Target, a DUF5659 domain-containing protein from unclassified Synechococcales: MALSDEELLAYASAWGFRCEADALGIMEIYPPRDSEADWKMMQRGDRWVLFAHGEPQLNFYLDDVLKFLKQRRSA

Starting nanobody, numbered sequentially rather than by an antibody scheme: QVQLVESGGGLVQSGDSLRLSCTASGRTSNIFVIGWYRQAPGKRRELVADIYSNGRIEYADSVKGRFTISRDNTKDTVYLQMNSLKPEDTAVYYCNAILRGRSRDYWGKGTQVTVSS

Predicted complex (target, then binder):
Amino acid sequence: MALSDEELLAYASAWGFRCEADALGIMEIYPPRDSEADWKMMQRGDRWVLFAHGEPQLNFYLDDVLKFLKQRRSA
Amino acid sequence: QVQLVESGGGLVQSGDSLRLSCTASGRTSNIFVIGWYRQAPGKRRELVADIYSNGRIEYADSVKGRFTISRDNTKDTVYLQMNSLKPEDTAVYYCNAILRGRSRDYWGKGTQVTVSS
């Protein structure tokens, strides 16, 4: 079963990550509100760009985004 | 810290070609990725084509084989060659860039492409 953007965002929200759309509908995923982590992910086509400490690092497919978030979720 | 200006849009017939240009100014040496989005009325803005600073190029499936992205390093300009245009390619086309040292993207104002049948 292929993971959709909507399913990814539902998991991210349920795990406590902040999911925000800009005025153009481009989605961003942020660390939880109380986290001191300094990263975000920005949707770009069918991939997501990870920013760490203000630097773009990689683009991820949806499955890779899910793995990234699972590793960083709160209990 | 960059300004992006698109040009080359217009009204064409199905099957025609157009070339769009995006000229970047400002801190252009820091560009990580630059490319094209498009937005048709009532639709989400979608990525069309990207060119990364390492030379990697990516296309949306809907335009592969018809559109070609290229970059002129001497003019800080990125081109989108659009061949075999279809009415479904009708949209405002936007240039977009992500820079190193910034955790955001930058947008141009867009250029209209209209393809009549």
């Amino acid at each position: 079963m292929a993971l959709s953007d909507e399913e990814l965002l539902a998991y991210a929200s349920a795990w406590g990550f902040r999911c925000e759309a800009d005025a153009l509908g481009i989605m961003e995923i942020y660390p939880p509100r109380d986290s001191e982590a300094d990263w975000k992910m920005m949707q770009r086509g069918d991939r997501w760009v990870l920013f760490a400490h203000g630097e773009p690092q990689l683009n991820f497919y949806l499955d890779d985004v899910l793995k990234f978030l699972k590793q960083r979720r709160s209990a | 810290q960059v300004q992006l200006v698109e040009s080359g849009g217009g009204l064409v017939q199905s099957g025609d070609s157009l070339r769009l240009s995006c000229t970047a100014s400002g801190r252009t040496s820091n560009i990580f990725v630059i490319g094209w989005y498009r937005q048709a009325p009532g639709k989400r803005r979608e990525l069309v084509a990207d060119i990364y600073s390492n030379g990697r190029i990516e296309y949306a499936d809907s335009v592969k084989g018809r559109f070609t992205i290229s970059r002129d390093n001497t003019k800080d300009t990125v081109y989108l060659q659009m061949n075999s245009l279809k009415p479904e390619d009708t949209a405002v086309y936007y240039c977009n860039a992500i820079l190193r040292g910034r955790s955001r993207d930058y947008w141009g104002k867009g250029t209209q492409v209209t393809v009549s049948s």

All structures and effects on binding described here were predicted by computation, not measured in the laboratory.

## Design 1

S103I was predicted to be strongly deleterious. In the starting nanobody, which served as the parent, CDR3 residue Ser103 lay against target Phe51 and hydrogen-bonded through its backbone to target Lys40. The variant could not be placed reliably on the target. Although isoleucine might seem a good partner for an aromatic ring, its branched side chain may have been too bulky for this site.

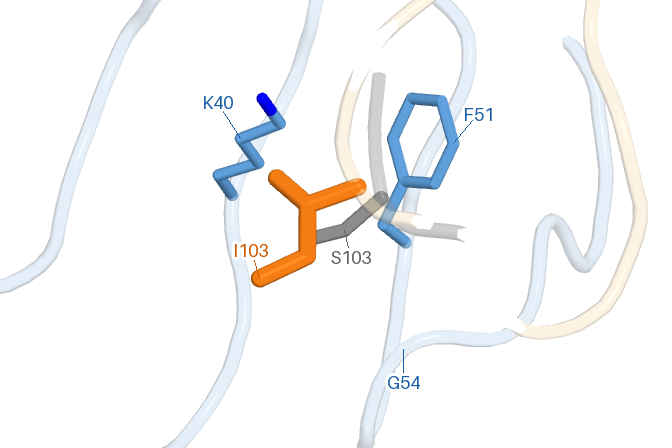
S103I overlaid on the parent's pose near target Lys40, Phe51 and Gly54, with the old side chain in gray, the new one in orange and target residues in blue. Dashes in these pictures mark polar contacts in a single prediction; the text goes by what most predictions agree on, which may be fewer bonds.

## Design 2

G35Q+I98D+R102Q was a far poorer predicted binder than the parent. Binder Gly35 (CDR1) had only grazed target Arg44, while in CDR3 Ile98 had packed against target Arg44, Phe51 and Pro56, and Arg102 had paired backbones with target Gly54. No dependable binding mode emerged. Placing a carboxylate on a largely hydrophobic patch was a plausible cost, but the mutations were not separated.

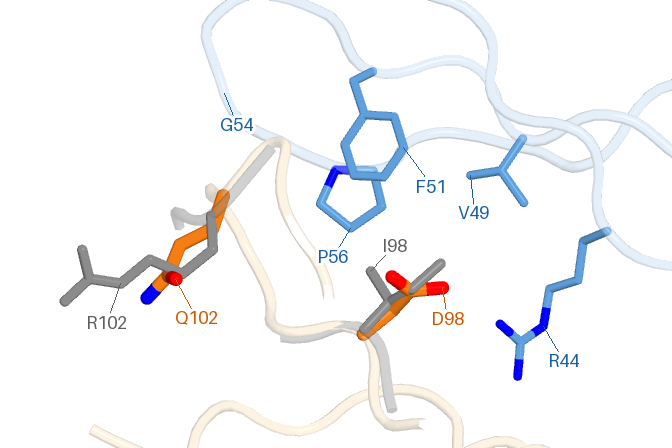
I98D and R102Q overlaid on the parent's pose, with target Arg44, Val49, Phe51, Gly54 and Pro56.

## Design 3

G35E+R56Y+I98L was computed to be highly unfavorable. It enlarged binder Gly35, replaced the CDR2 arginine that had hydrogen-bonded to target Asn59, and altered the branching of the side chain resting on target Phe51 and Pro56. With the variant's position uncertain, the loss could not be traced to any one change.

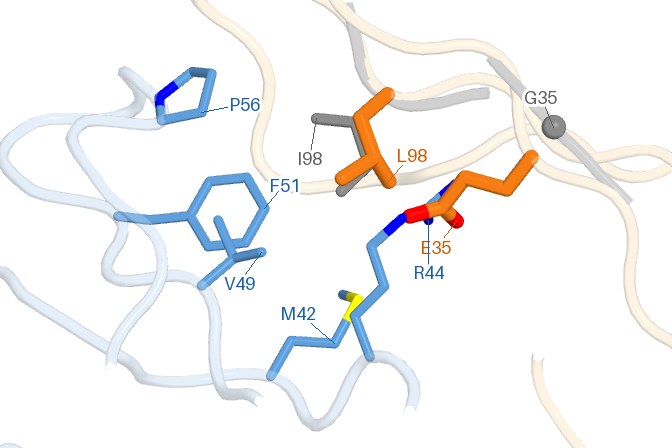
I98L and G35E overlaid on the parent's pose, with target Met42, Arg44, Val49, Phe51 and Pro56.

## Design 4

G101I was predicted to be deleterious. The backbone of Gly101, in CDR3, had formed a hydrogen bond to target Glu55, whereas the variant yielded no trustworthy complex. Glycine can adopt backbone angles that isoleucine disfavors, so the loop may have lost a shape it needed.

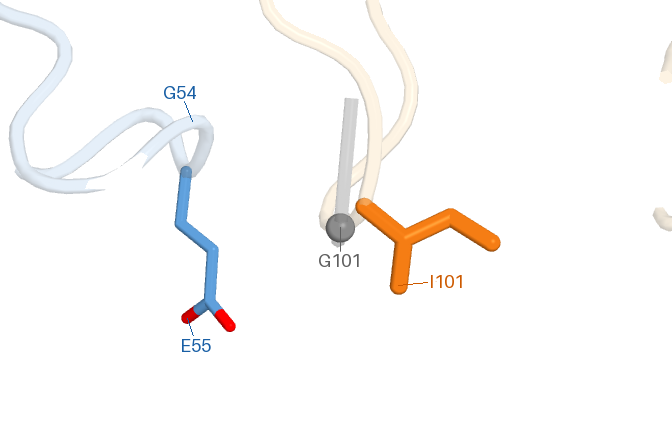
G101I beside target Gly54 and Glu55.

## Design 5

The CDR3 combination N96Y+R102F+D105E gave a much poorer predicted binder. In the parent, Asn96 had hydrogen-bonded to target Arg44, the Arg102 backbone had bonded to target Gly54, and Asp105 had rested on target Met42. The variant's binding mode was unresolved. Tyrosine may have been too large to preserve the Arg44 bond, though this was not tested alone.

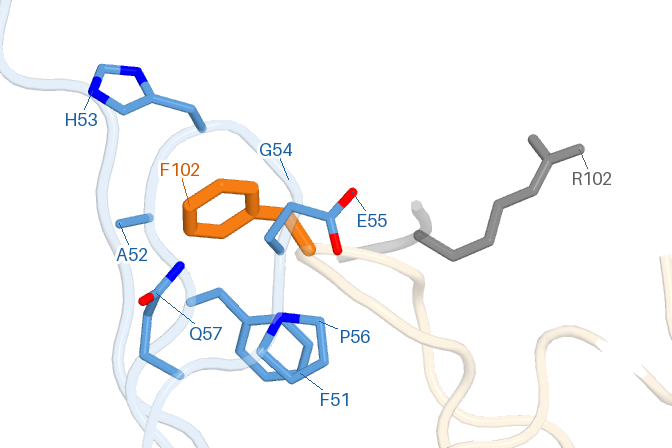
R102F overlaid on the parent's pose, beside the target segment from Phe51 to Gln57.

## Design 6

I34G+Y52F+D105L was computed to be very unfavorable. Binder Ile34 (CDR1) had made no consistent target contact, Tyr52 (CDR2) had brushed target Arg44, and Asp105 had lain on target Met42. These modest contacts did not explain why the variant had no reliable placement. Position 34 usually points into a nanobody's core, so glycine may have loosened the fold.

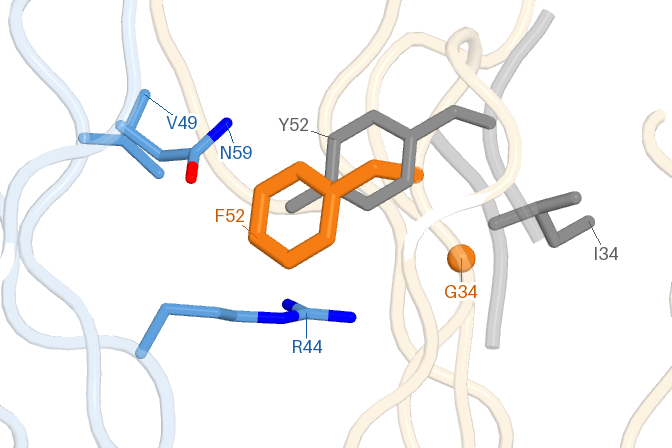
Y52F and I34G, with target Arg44, Val49 and Asn59.

## Design 7

G35E alone was predicted to be severely deleterious. Binder Gly35 had sat at the edge of target Arg44, where a glutamate could in principle form a salt bridge, yet no convincing complex was obtained. There may simply have been no room for a long side chain. This would also fit designs 2 and 3, both of which enlarged this residue.

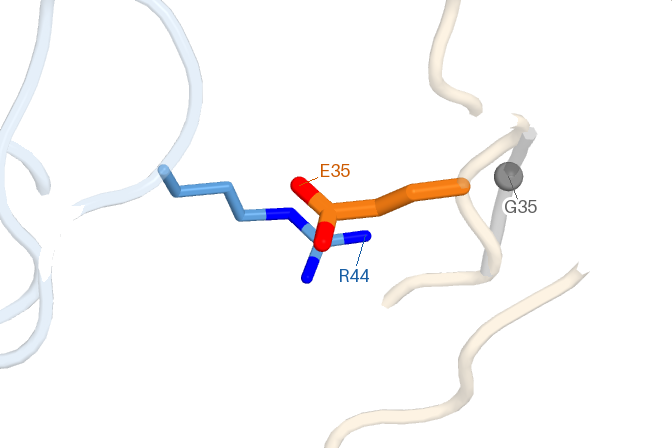
G35E overlaid on the parent's pose next to target Arg44.

## Design 8

D105E was predicted to be neutral, and the parent was retained. Like the aspartate, binder Glu105 packed on target Met42. It also reached target Arg44 to form a salt bridge, and binder Asp50 gained packing against that arginine. However, the new carboxylate lay close to target Asp22, and repulsion may have canceled these gains. The result suggested that design 5 had suffered mainly from its other mutations.

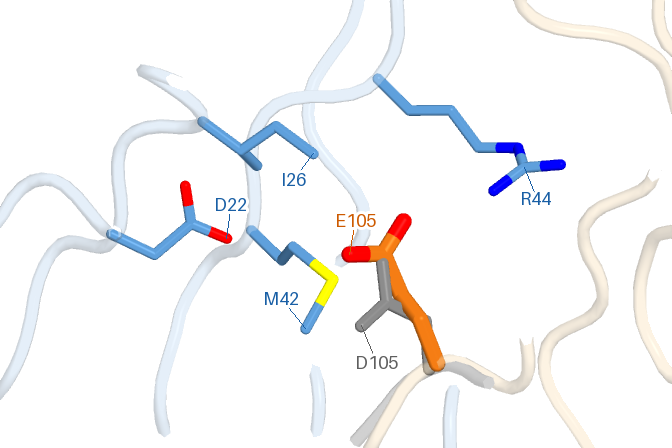
D105E among target Asp22, Ile26, Met42 and Arg44.

## Design 9

D105N was computed to be favorable and became the new parent. Binder Asn105 made only glancing contact with target Asp22, Ile26, Met42 and Arg44, and binder Ile98 no longer packed on target Pro56. Added packing therefore did not explain the gain. More likely, a neutral amide suited the neighborhood of Asp22 better than an acid of similar size.

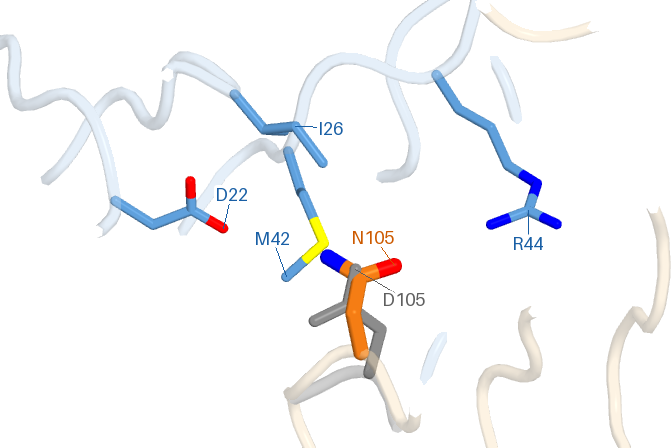
D105N with target Asp22, Ile26, Met42 and Arg44.

## Design 10

I34Y+I98L+G101H was a poorer predicted binder than the new parent. Binder residue 34 stayed marginal to target Arg44. Leu98 kept the contact with target Phe51 but packed on Met42 instead of Arg44, and His101 exchanged the backbone bond to target Glu55 for one to the Gly54 backbone. A hydrogen bond from binder Tyr52 to target Asn59 was also lost. CDR3 appeared to have settled less well, though no single mutation could be blamed.

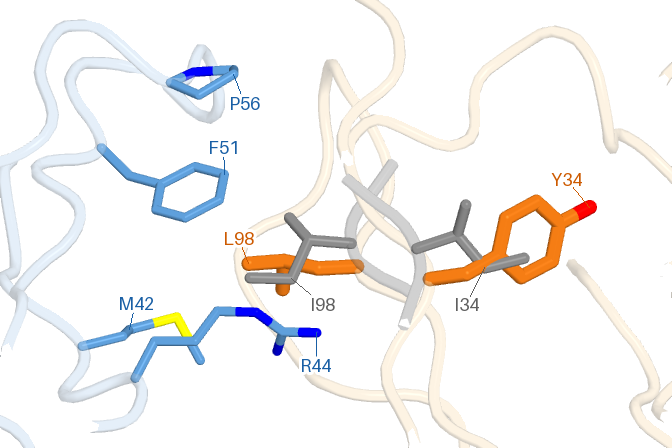
I98L and I34Y, with target Met42, Arg44, Phe51 and Pro56.

## Design 11

With V33A, predicted binding was essentially unchanged, so the parent was kept. Val33, in CDR1, had packed against target Arg44, which the shorter alanine only skimmed. This packing apparently contributed little, perhaps because other binder residues already held the arginine.

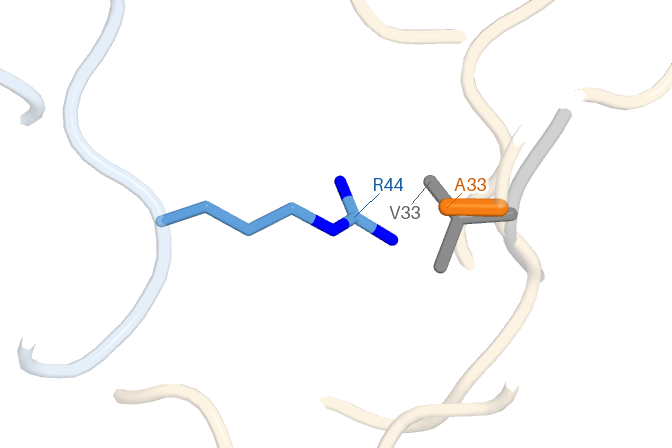
V33A beside target Arg44.

## Design 12

S103M+R104G+N105G was computed to be unfavorable. It replaced binder Ser103, which had contacted target Lys40 and Phe51, and removed two side chains that had lightly touched target Met42. The variant could not be positioned with confidence. Consecutive glycines may have made CDR3 too flexible, or methionine may have crowded position 103, as proposed for isoleucine.

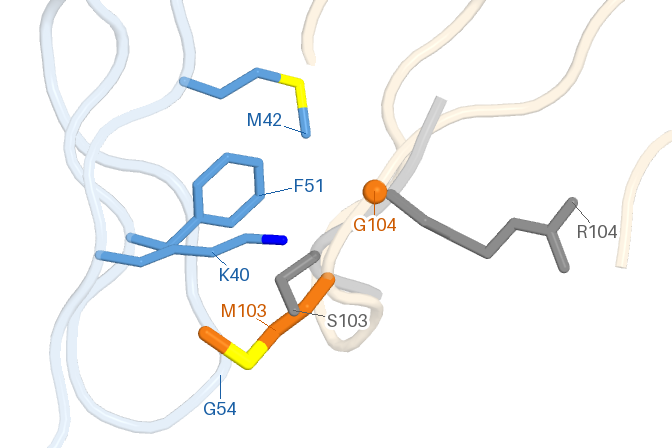
S103M and R104G, with target Lys40, Met42, Phe51 and Gly54.

## Design 13

F32W+R56K+N105Y was predicted to be beneficial and replaced the parent. In CDR1, Phe32 had packed only on target Pro56, whereas Trp32 also covered Val49 and Leu58. Binder Tyr105 turned loose contacts into packing on target Ile26 and Met42, and hydrogen-bonded to the backbone of target Gln43. Binder Ile98 regained its contact with Pro56, while Lys56, like the arginine before it, remained near the like-charged target Arg47. The larger aromatics probably helped by burying hydrophobic surface on the target's strands, but their separate contributions were unknown.

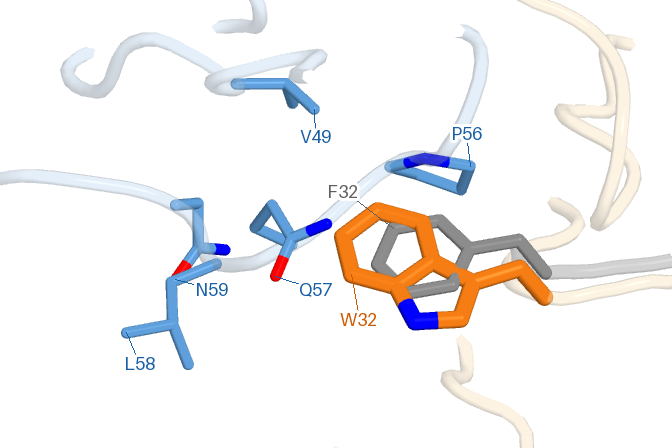
F32W with target Val49, Pro56, Gln57, Leu58 and Asn59.

## Design 14

V33A+N54D+R102S gave a better predicted binder and was carried forward. Binder Ala33 again loosened the contact with target Arg44, and residue 54 (CDR2) had no steady target partner before or after. Ser102 preserved the backbone pairing with target Gly54, showing that this bond did not require arginine. The contacts did not account for the gain. Since V33A had been neutral earlier, the other mutations were likelier contributors, possibly by reducing positive charge opposite a target face bearing Lys40, Arg44 and Arg47.

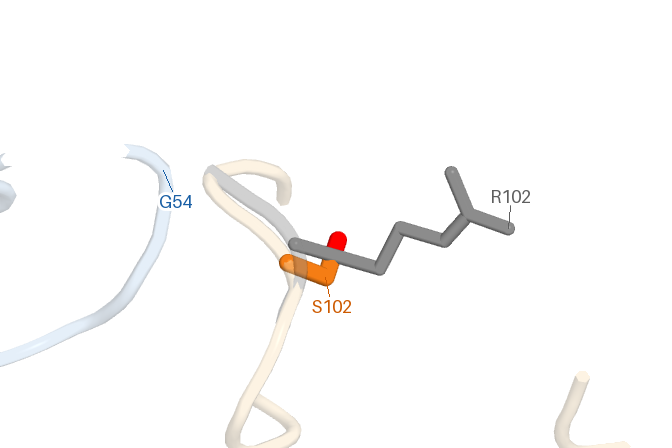
R102S next to target Gly54.

## Design 15

G101I, introduced into this later parent, was computed to be strongly unfavorable. Binder Gly101 had still supplied the backbone hydrogen bond to target Glu55, and the variant again lacked a credible placement. Gains elsewhere had not made isoleucine tolerable, consistent with a loop conformation that depended on glycine.

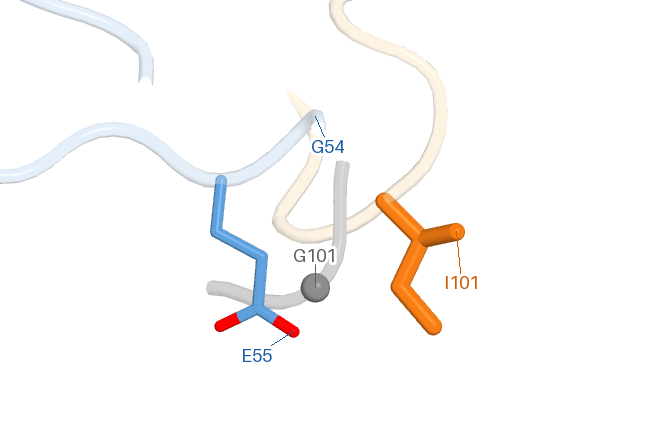
G101I in the later parent, with target Gly54 and Glu55.

## Design 16

I34Q was predicted to be beneficial and was adopted. Binder Gln34, like the isoleucine, made only marginal contact with target Arg44, but binder Glu58 (CDR2) gained a hydrogen bond to target Asn59. The effect was presumably indirect, perhaps a small shift of the neighboring strands, and the local contacts did not explain it.

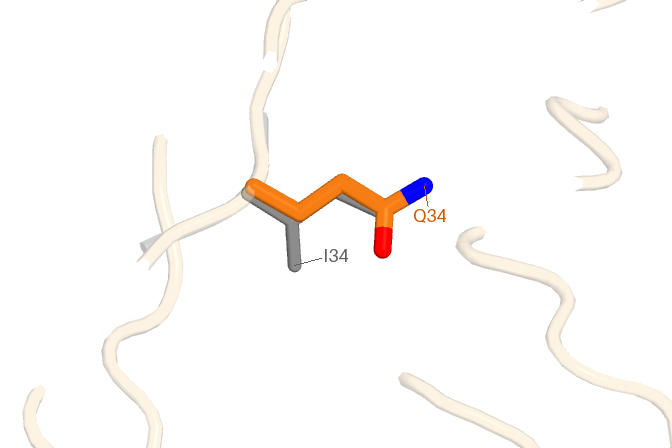
I34Q, with no target residue near enough to be drawn.

## Final design

Design 16 was the best overall and a far better predicted binder than the start, with a confidently modeled interface. Relative to the starting nanobody, it carried F32W+V33A+I34Q+N54D+R56K+R102S+D105Y.

Final sequence: QVQLVESGGGLVQSGDSLRLSCTASGRTSNIWAQGWYRQAPGKRRELVADIYSDGKIEYADSVKGRFTISRDNTKDTVYLQMNSLKPEDTAVYYCNAILRGSSRYYWGKGTQVTVSS

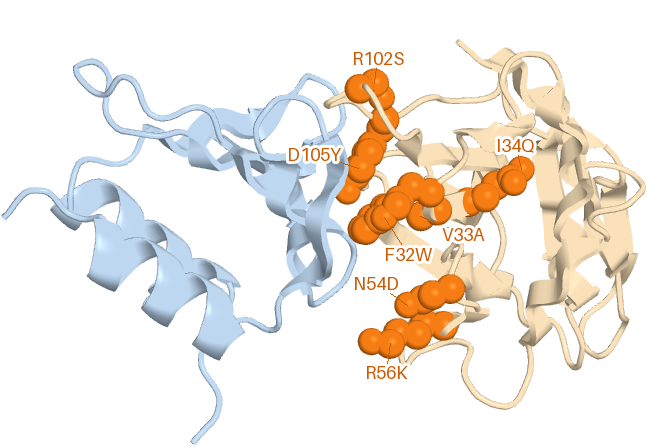
The final complex, with the target in pale blue, the binder in pale orange and side chains that differ from the start as orange spheres.

The predictions favored a binder that surrounded target Arg44, with a salt bridge from Asp50, a hydrogen bond from Asn96 and packing from Leu47 and Ile98. Nearby, binder Glu58 paired with target Arg47 and joined binder Tyr52 in bonding to target Asn59. Framework residues Arg45 and Trp107 covered target Leu24. Several of these positions were never varied, so their importance was inferred from structure alone.

Hydrophobic coverage came from binder Ile98 on target Val49, Phe51 and Pro56, and from two aromatics introduced together: Trp32 over Val49, Pro56 and Leu58, and Tyr105 over Ile26 and Met42. At position 105, near target Asp22, asparagine or tyrosine was preferred to an acid. Binder residues 101 to 103 bonded through their backbones to target Glu55, Gly54 and Lys40, and the small Gly-Ser-Ser sequence suited that role, while position 33 tolerated alanine.

The predictions argued most clearly against glutamate at binder position 35 and isoleucine at 101 or 103. Replacing Asn96 or Ile98 also fared poorly, although only in combination with other mutations.